The target is a DUF2024 domain-containing protein from Pseudomonas, or possibly one domain of it. The binder, a nanobody, sits at a site made of helices, strands and adjoining loops.

Target sequence: MTLKVYDTHVRTQDGRYLHFDVLIDRNDQAFAQACARRFLAEQGIEDQDIILNDCRFCHVEPGNPAVDEAIARQGFFVLKLQGCEA

Starting nanobody: QVQLVETGGGLVQPGGSLRLSCTASGFTISYNAMNWVRQAPGKGLEWLSGIYWVEGEIYYADSVKGRFTISRDNAKNTLYLQMNSLQPDDTAVYFCAKETIIQGYYSFDYTIEYYWGQGTQVTVSS

Predicted starting complex, target first:
């Protein structure tokens, strides 16, 4: 599949900075933003804790088997780049 | 906070039916892979069925195919398992499970971990 990459930068009120890519199978800005919020909730970050959430389409990539499977199972994949907890 | 609450278990005679419910909070079930698993007395976990993200692709273990039906109600954020033709071997604690991807930085490799509810007991006995 062709992956649509959404480059996401988040700053929180307590001074955290997170950088991650949201990878999905479609051109859908609103869905990418919802996936980013879902990931942030798993990181312990709720909407009221966020100062900035900048999630924008960046580019497309060729798929790979592991990411394709994650998208089939849960609808998205997050590539962690900075500041994310394991 | 992710939370899953299973209900609907009970005692049923062989050949009977039950419908299990799993109410989710802290996440949206239609954006997640959701599964039913069970644990019979003295045994490990056995995967039964899964329903995957928005389009709702559905999978069953061979042991329950044709007897069990997974479904969800997205408005109620609730997952269901309709169990028909129950037999004594179906006696178990039944759990609904949310998959969570665990990964490192700059990596397309990952592992899957599950969040579980407390489970609901199903007992099939005459």
């Amino acid at each position: 599949m062709t992956l649509k990459v959404y480059d996401t930068h988040v700053r929180t009120q307590d001074g955290r900075y997170l950088h991650f890519d949201v990878l999905i199978d479609r051109n859908d800005q609103a869905f990418a933003q919802a996936c980013a919020r879902r990931f942030l909730a798993e990181q312990g970050i709720e909407d009221q804790d966020i100062i900035l959430n900048d999630c924008r389409f960046c580019h497309v990539e060729p798929g790979n088997p592991a990411v394709d499977e994650a998208i089939a199972r849960q609808g998205f994949f997050v590539l962690k780049l900075q500041g994310c907890e394991a | 906070q992710v939370q899953l609450v299973e209900t609907g278990g009970g005692l049923v005679q062989p050949g009977g039916s039950l419908r299990l419910s799993c109410t989710a909070s802290g996440f949206t079930i239609s954006y997640n892979a959701m599964n039913w698993v069970r644990q019979a007395p003295g045994k490990g976990l056995e995967w039964l069925s899964g329903i995957y993200w928005v389009e709702g692709e559905i999978y069953y273990a061979d042991s329950v195919k044709g007897r069990f039906t997974i479904s969800r109600d997205n408005a109620k954020n609730t997952l269901y398992l309709q169990m028909n033709s129950l037999q004594p071997d179906d006696t178990a604690v039944y759990f609904c499970a949310k998959e969570t991807i665990i990964q490192g930085y700059y990596s397309f490799d990952y592992t899957i971990e599950y969040y579980w509810g407390q489970g609901t007991q199903v007992t099939v006995s005459s």

Residues are numbered sequentially along each chain, not by an antibody scheme. All structures and outcomes here come from computation, not from experiment. Each trial modifies the working design, the best variant so far.

## Trial 1: positions 53 and 103

What do Trp53→Phe in CDR2 and Gln103→Ile in CDR3 do together? Predicted affinity falls. Trp53 lies against the target's Arg26, Phe31, Gln74 and Gly75, while Gln103 hydrogen-bonds to the backbone of target Val78. Phenylalanine covers less surface and isoleucine has no polar side chain, so either could be responsible, but the variant cannot be placed reliably.

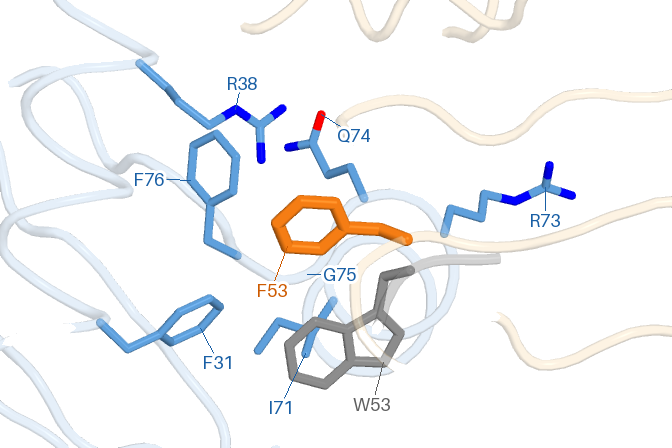
Trp53→Phe near target Phe31, Arg73 and Gln74, with the old side chain gray, the new one orange and target residues blue. The close-ups each come from a single predicted structure, whose polar contacts are dashed; the text goes by what most predictions agree on, which may be fewer bonds.

## Trial 2: positions 32 and 53

How does Asn32→Asp in CDR1 fare with Trp53→Leu? The pair is predicted to be damaging. Asn32 hydrogen-bonds to target Arg38, which aspartate could also do, whereas leucine gives up the broad tryptophan ring. The new contacts are uncertain, and the two effects cannot be separated.

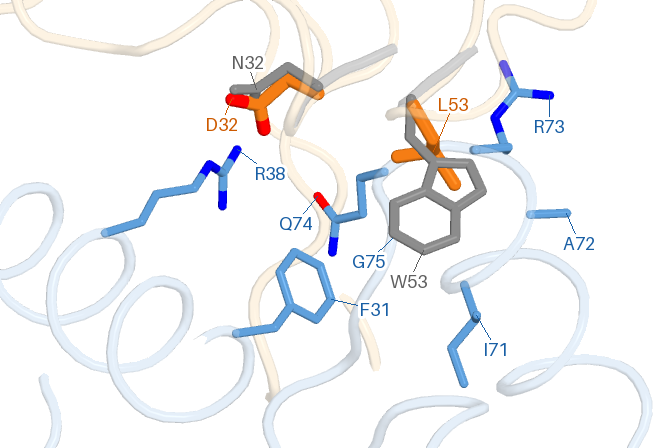
Asn32→Asp and Trp53→Leu, overlaid on the earlier pose, with target Phe31, Arg38 and Gln74.

## Trial 3: positions 100 and 112

What follows from Thr100→Pro and Ile112→Val in CDR3? Predicted affinity falls. Thr100 only grazes target Glu42, and Ile112 rests on target Arg73. Proline may constrain the loop and valine may fall short of the arginine, though no dependable structure shows either.

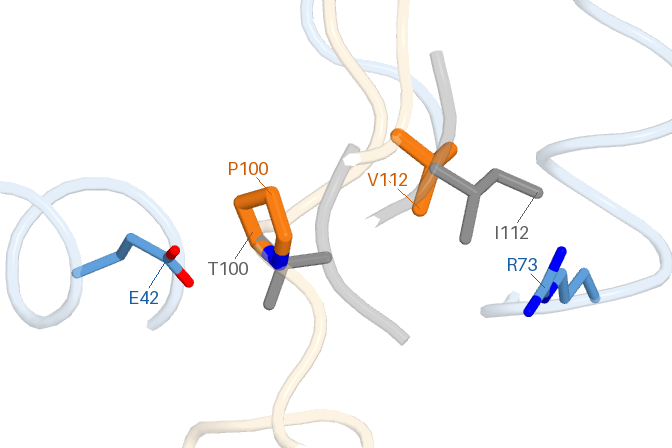
Thr100→Pro and Ile112→Val with target Glu42 and Arg73.

## Trial 4: positions 53 and 112

What about Trp53→Ile with Ile112→Glu? This combination is predicted to be damaging, and its placement is unresolved. It removes both the ring lying against target Phe31 and a nonpolar contact with target Arg73, either of which could matter.

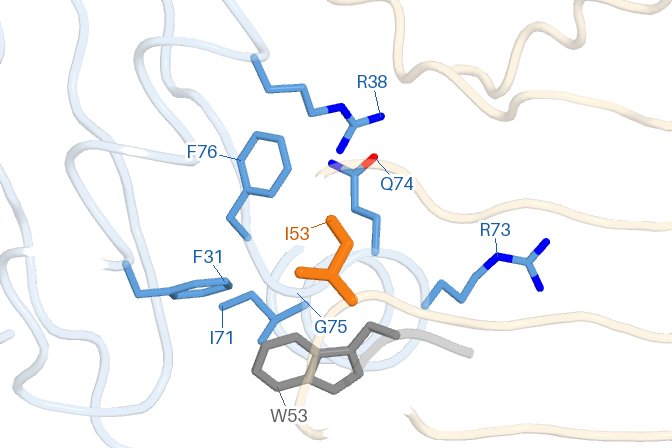
Trp53→Ile among target Phe31, Arg73, Gln74 and Gly75.

## Trial 5: position 53

What does Trp53→Asp do? Predicted affinity falls, and no clear binding arrangement emerges. Although target Arg26 is nearby, a small carboxylate probably cannot replace a large ring spread across this patch.

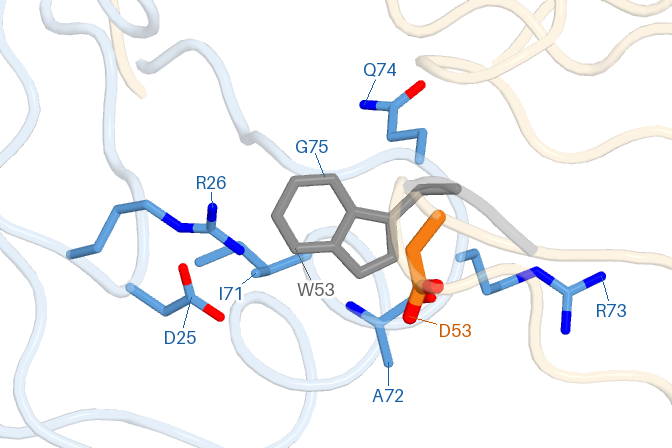
Trp53→Asp, overlaid on the earlier pose, with target Arg26, Gln74 and Gly75.

## Trial 6: position 112

How does Ile112→Glu fare alone? It is predicted to be damaging, so the starting nanobody remains the working design. An acid might seem a natural partner for target Arg73, but arginine also has a hydrocarbon stem. Nonpolar packing may matter more here, although the glutamate's position is uncertain.

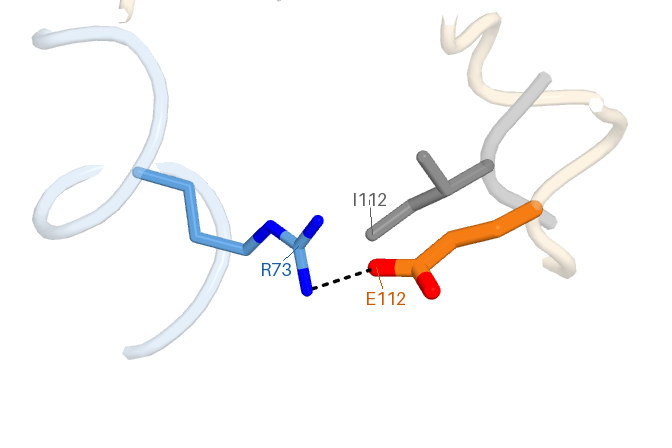
Ile112→Glu beside target Arg73.

## Trial 7: positions 104 and 106

What happens with Gly104→Ala and Tyr106→Arg in CDR3? Predicted affinity rises, and both substitutions enter the working design. Residue 104 still only brushes target Lys80, and Arg106 keeps tyrosine's hydrogen bonds to the backbone of target Lys80 and Leu81, along with its packing against Leu81.

Elsewhere, binder Trp53 gains a backbone hydrogen bond with target Arg73, and binder Tyr31 settles against target Arg38. Binder Lys98 no longer sits near that arginine's like charge, though binder Tyr110 loses a hydrogen bond to target Ala70. The benefit may be indirect, and neither substitution can be credited alone.

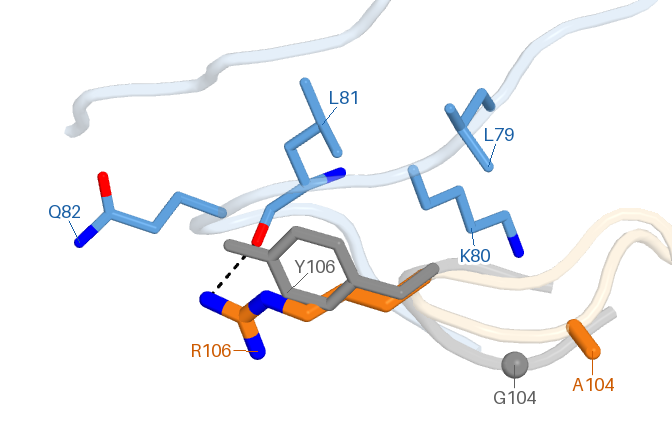
Gly104→Ala and Tyr106→Arg along target Leu79, Lys80, Leu81 and Gln82.

## Trial 8: position 105

What is the effect of Tyr105→Arg in CDR3? Predicted affinity falls sharply. The tyrosine lies across target Lys80, Leu81, Gln82 and Cys84 and hydrogen-bonds to the backbone of Gly83 and Cys84. The variant has no trustworthy pose, but losing the ring and bringing positive charge near Lys80 are plausible costs.

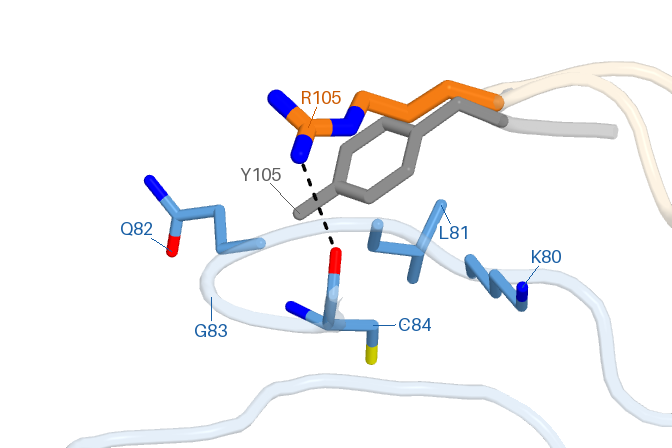
Tyr105→Arg with target Lys80 through Cys84.

## Trial 9: positions 108 and 112

How do Phe108→Met and Ile112→Trp fare in CDR3? Together they are predicted to be severely damaging. Phe108 covers a hydrophobic patch of target Leu23, Val67 and Leu79. Flexible methionine may fill it less well, or tryptophan may crowd target Arg73; the model is too uncertain to say.

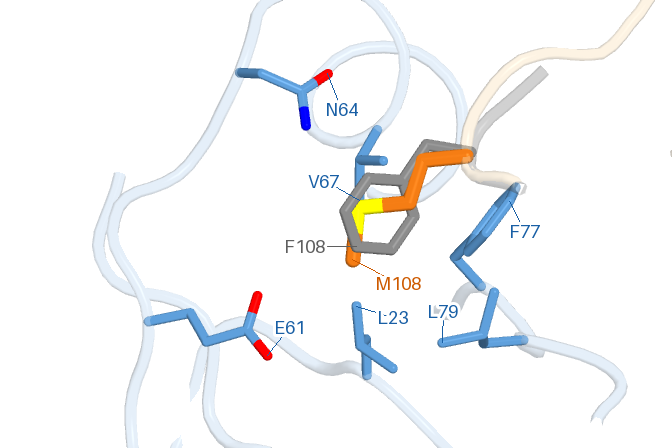
Phe108→Met near target Leu23, Val67, Phe77 and Leu79.

## Trial 10: positions 99 and 105

What comes of Glu99→Asp and Tyr105→Lys in CDR3? Predicted affinity falls steeply, with no settled pose. Glu99 forms a salt bridge with target Arg73 that the shorter aspartate may struggle to make. Lysine, like arginine before it, puts a positive charge in place of the ring beside target Lys80.

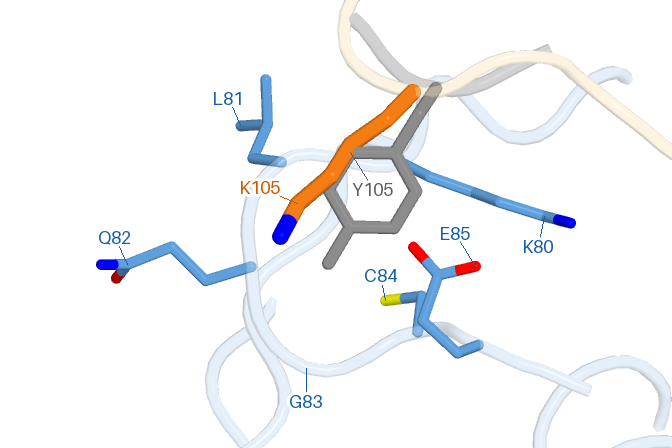
Tyr105→Lys with target Lys80 through Glu85.

## Trial 11: position 99

And Glu99→Gln by itself? It is predicted to be highly damaging. Glutamine keeps roughly the same shape but lacks the charge, which suggests that the salt bridge to target Arg73 is important, even though the new contacts cannot be assigned.

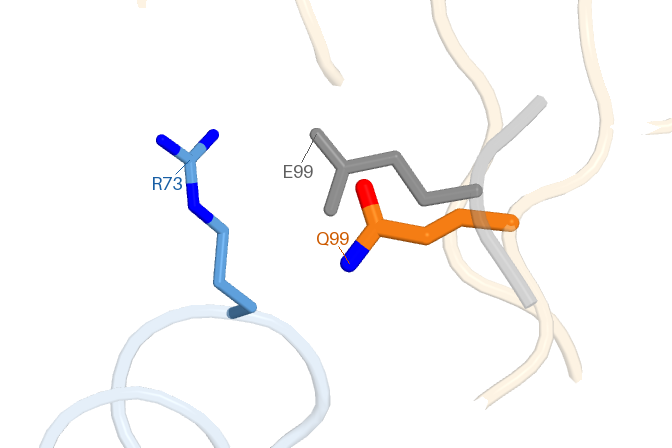
Glu99→Gln beside target Arg73.

## Trial 12: position 33

What does Ala33→Leu do in CDR1? Predicted affinity falls. Alanine fits against target Arg73, whereas leucine hardly meets it. Binder Trp53 also trades target Arg26 and Gly75 for Cys35 and Phe76 and loses its backbone bond with Arg73. The added bulk seems to disturb how the neighbouring loop sits.

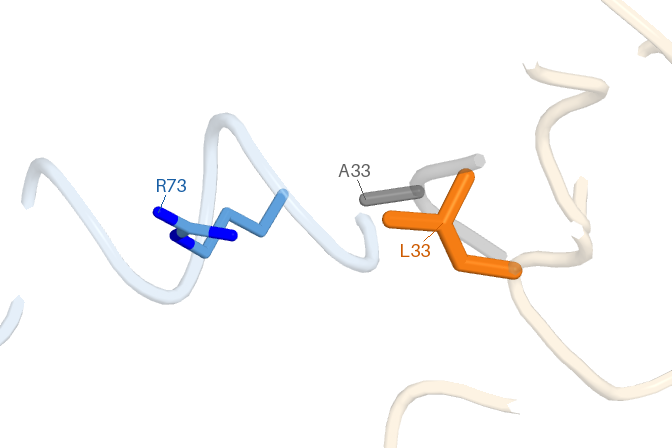
Ala33→Leu beside target Arg73.

## Trial 13: positions 31 and 32

How do Tyr31→Phe and Asn32→Thr fare in CDR1? They are predicted to be advantageous, and both join the working design. Binder residue 31 still leans on target Arg38, though its backbone hydrogen bond to that residue disappears. Asn32 skims target Arg73, while Thr32 has no consistent partner. These contacts do not explain the gain.

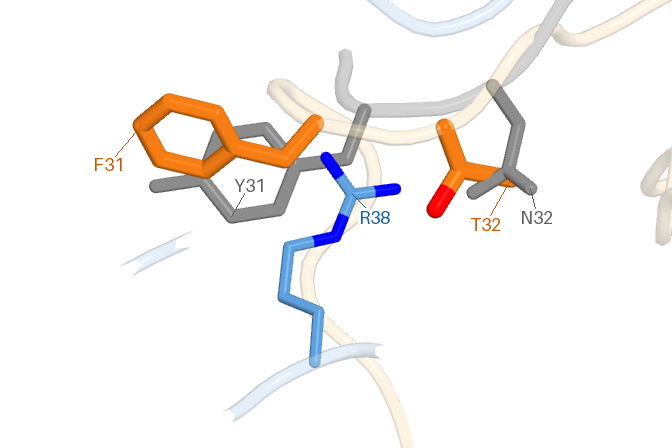
Tyr31→Phe and Asn32→Thr with target Arg38.

## Trial 14: position 32

What does the reversal Thr32→Asn do? It is predicted to be tolerated, with essentially no change, and the working design keeps threonine. Asparagine makes only glancing contact with target Arg38, Glu42 and Arg73. The preceding gain therefore probably comes from binder Phe31.

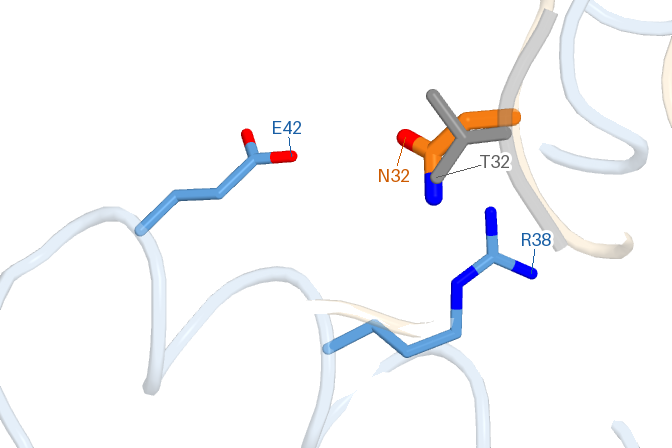
Thr32→Asn near target Arg38 and Glu42.

## Trial 15: position 31

What follows from Phe31→Leu in the binder? Predicted affinity falls greatly. Leucine still contacts target Arg38, but binder Trp53 loses its backbone bond with target Arg73. A flat aromatic face may suit arginine's charged group better than a branched aliphatic chain does.

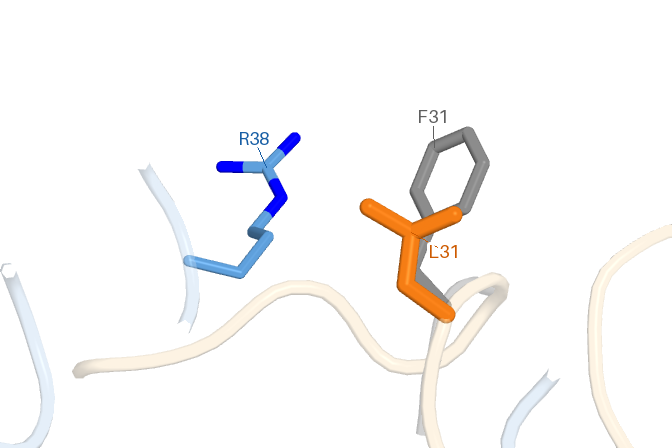
Binder Phe31→Leu beside target Arg38.

## Trial 16: position 103

How does Gln103→Ser fare? Predicted affinity rises, and serine is carried forward. It gives up packing against target Val78 and Lys80 but still touches Phe77, keeps the backbone bond to Lys80 and adds a hydrogen bond to the Val78 backbone. Binder Ile101 also gains contact with target Arg73. A short polar side chain appears well matched to this strand.

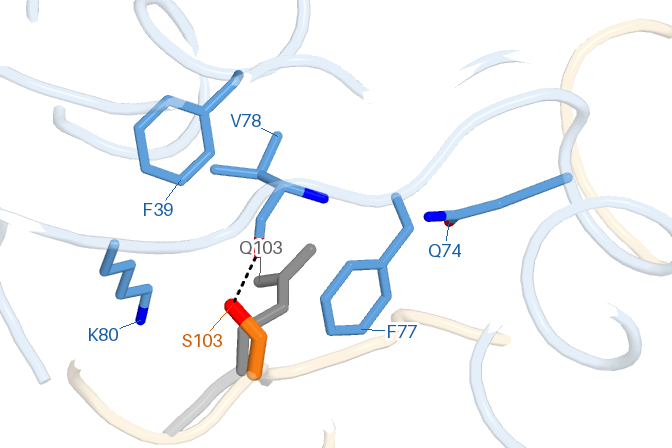
Gln103→Ser with target Phe77, Val78 and Lys80.

## Trial 17: position 53

What does Trp53→Leu do alone? It is predicted to be severely damaging. Tryptophan now contacts target Arg26, Phe31, Arg73, Gln74 and Gly75 and hydrogen-bonds to the backbone of Ile71 and Arg73. Leucine merely grazes target Arg38, and binder Ala33 loses its hold on Arg73. A salt bridge gained between binder Glu55 and target Arg26 does not compensate, suggesting that the ring anchors this region.

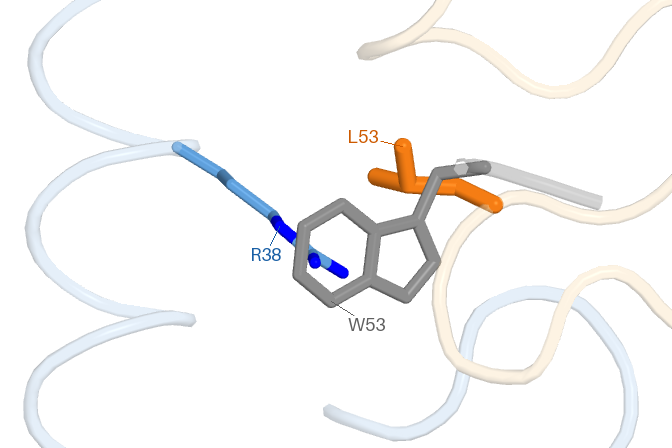
Trp53→Leu near target Arg38, with the old binder overlaid on the new pose.

## Trial 18: positions 52 and 102

What about Tyr52→Asn in CDR2 with Ile102→Val in CDR3? Predicted affinity falls sharply. Tyr52 hydrogen-bonds to target Glu69 and rests on Ala72 and Arg73, which asparagine scarcely reaches. Binder residue 102 is peripheral before and after, so the lost tyrosine is the likelier cause, though it is not tested alone.

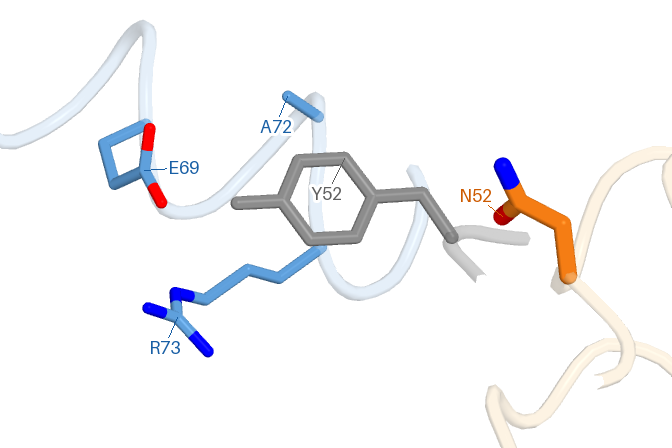
Tyr52→Asn with target Glu69, Ala72 and Arg73.

## Trial 19: positions 31 and 53

How does the binder fare with Phe31→Trp and Trp53→Leu? The pair is predicted to be highly damaging. Trp31 keeps the packing against target Arg38 and adds a backbone hydrogen bond to it, but Leu53 retains only target Gln74. An indole at position 31 apparently cannot make up for the one missing at 53.

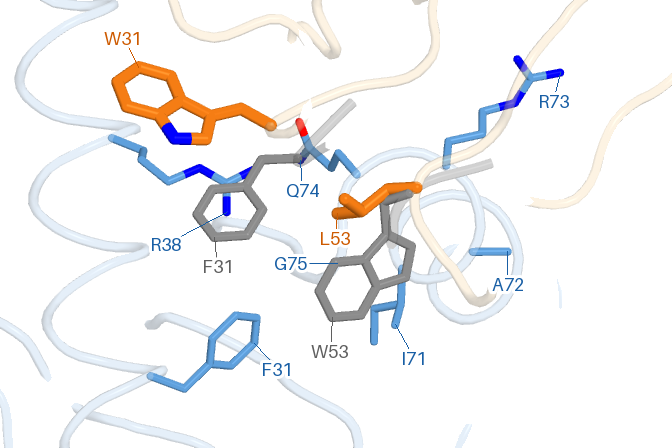
Binder Phe31→Trp and Trp53→Leu with target Phe31, Arg38, Arg73 and Gln74.

## What the target wants

The best design overall is that of trial 16, carrying Tyr31→Phe, Asn32→Thr, Gln103→Ser, Gly104→Ala and Tyr106→Arg. Its predicted affinity is far above that of the starting nanobody, and its interface is modelled with moderate confidence.

Final sequence: QVQLVETGGGLVQPGGSLRLSCTASGFTISFTAMNWVRQAPGKGLEWLSGIYWVEGEIYYADSVKGRFTISRDNAKNTLYLQMNSLQPDDTAVYFCAKETIISAYRSFDYTIEYYWGQGTQVTVSS

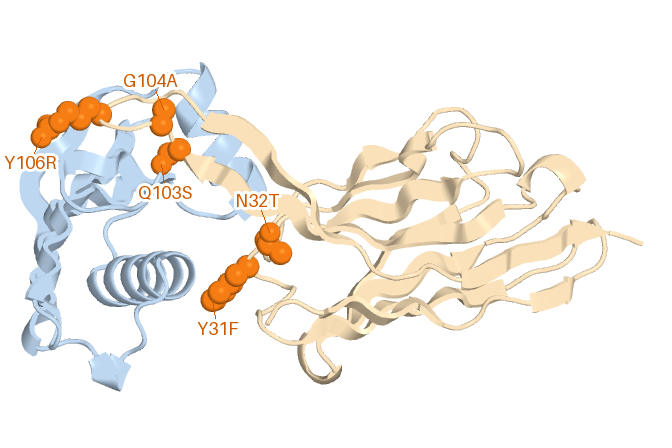
The whole final complex, with the target pale blue, the binder pale orange and side chains that differ from the start as orange spheres.

The predictions favor a binder that surrounds target Arg73 with a small Ala33, aromatic Tyr52 and Trp53, a negatively charged Glu99 and a nonpolar Ile112. They also favor phenylalanine at binder position 31, against target Arg38. Along the target's Phe77 to Cys84 stretch, they favor a short hydrogen-bonding Ser103, the ring of Tyr105 and probably the hydrophobic Phe108. Binder position 106 holds the target backbone with either tyrosine or arginine, and position 32 accepts threonine or asparagine.

The changes they disfavor are replacing Trp53 with something smaller, neutralizing Glu99, adding bulk at 33, and placing leucine at 31, a positive charge at 105 or an acid at 112.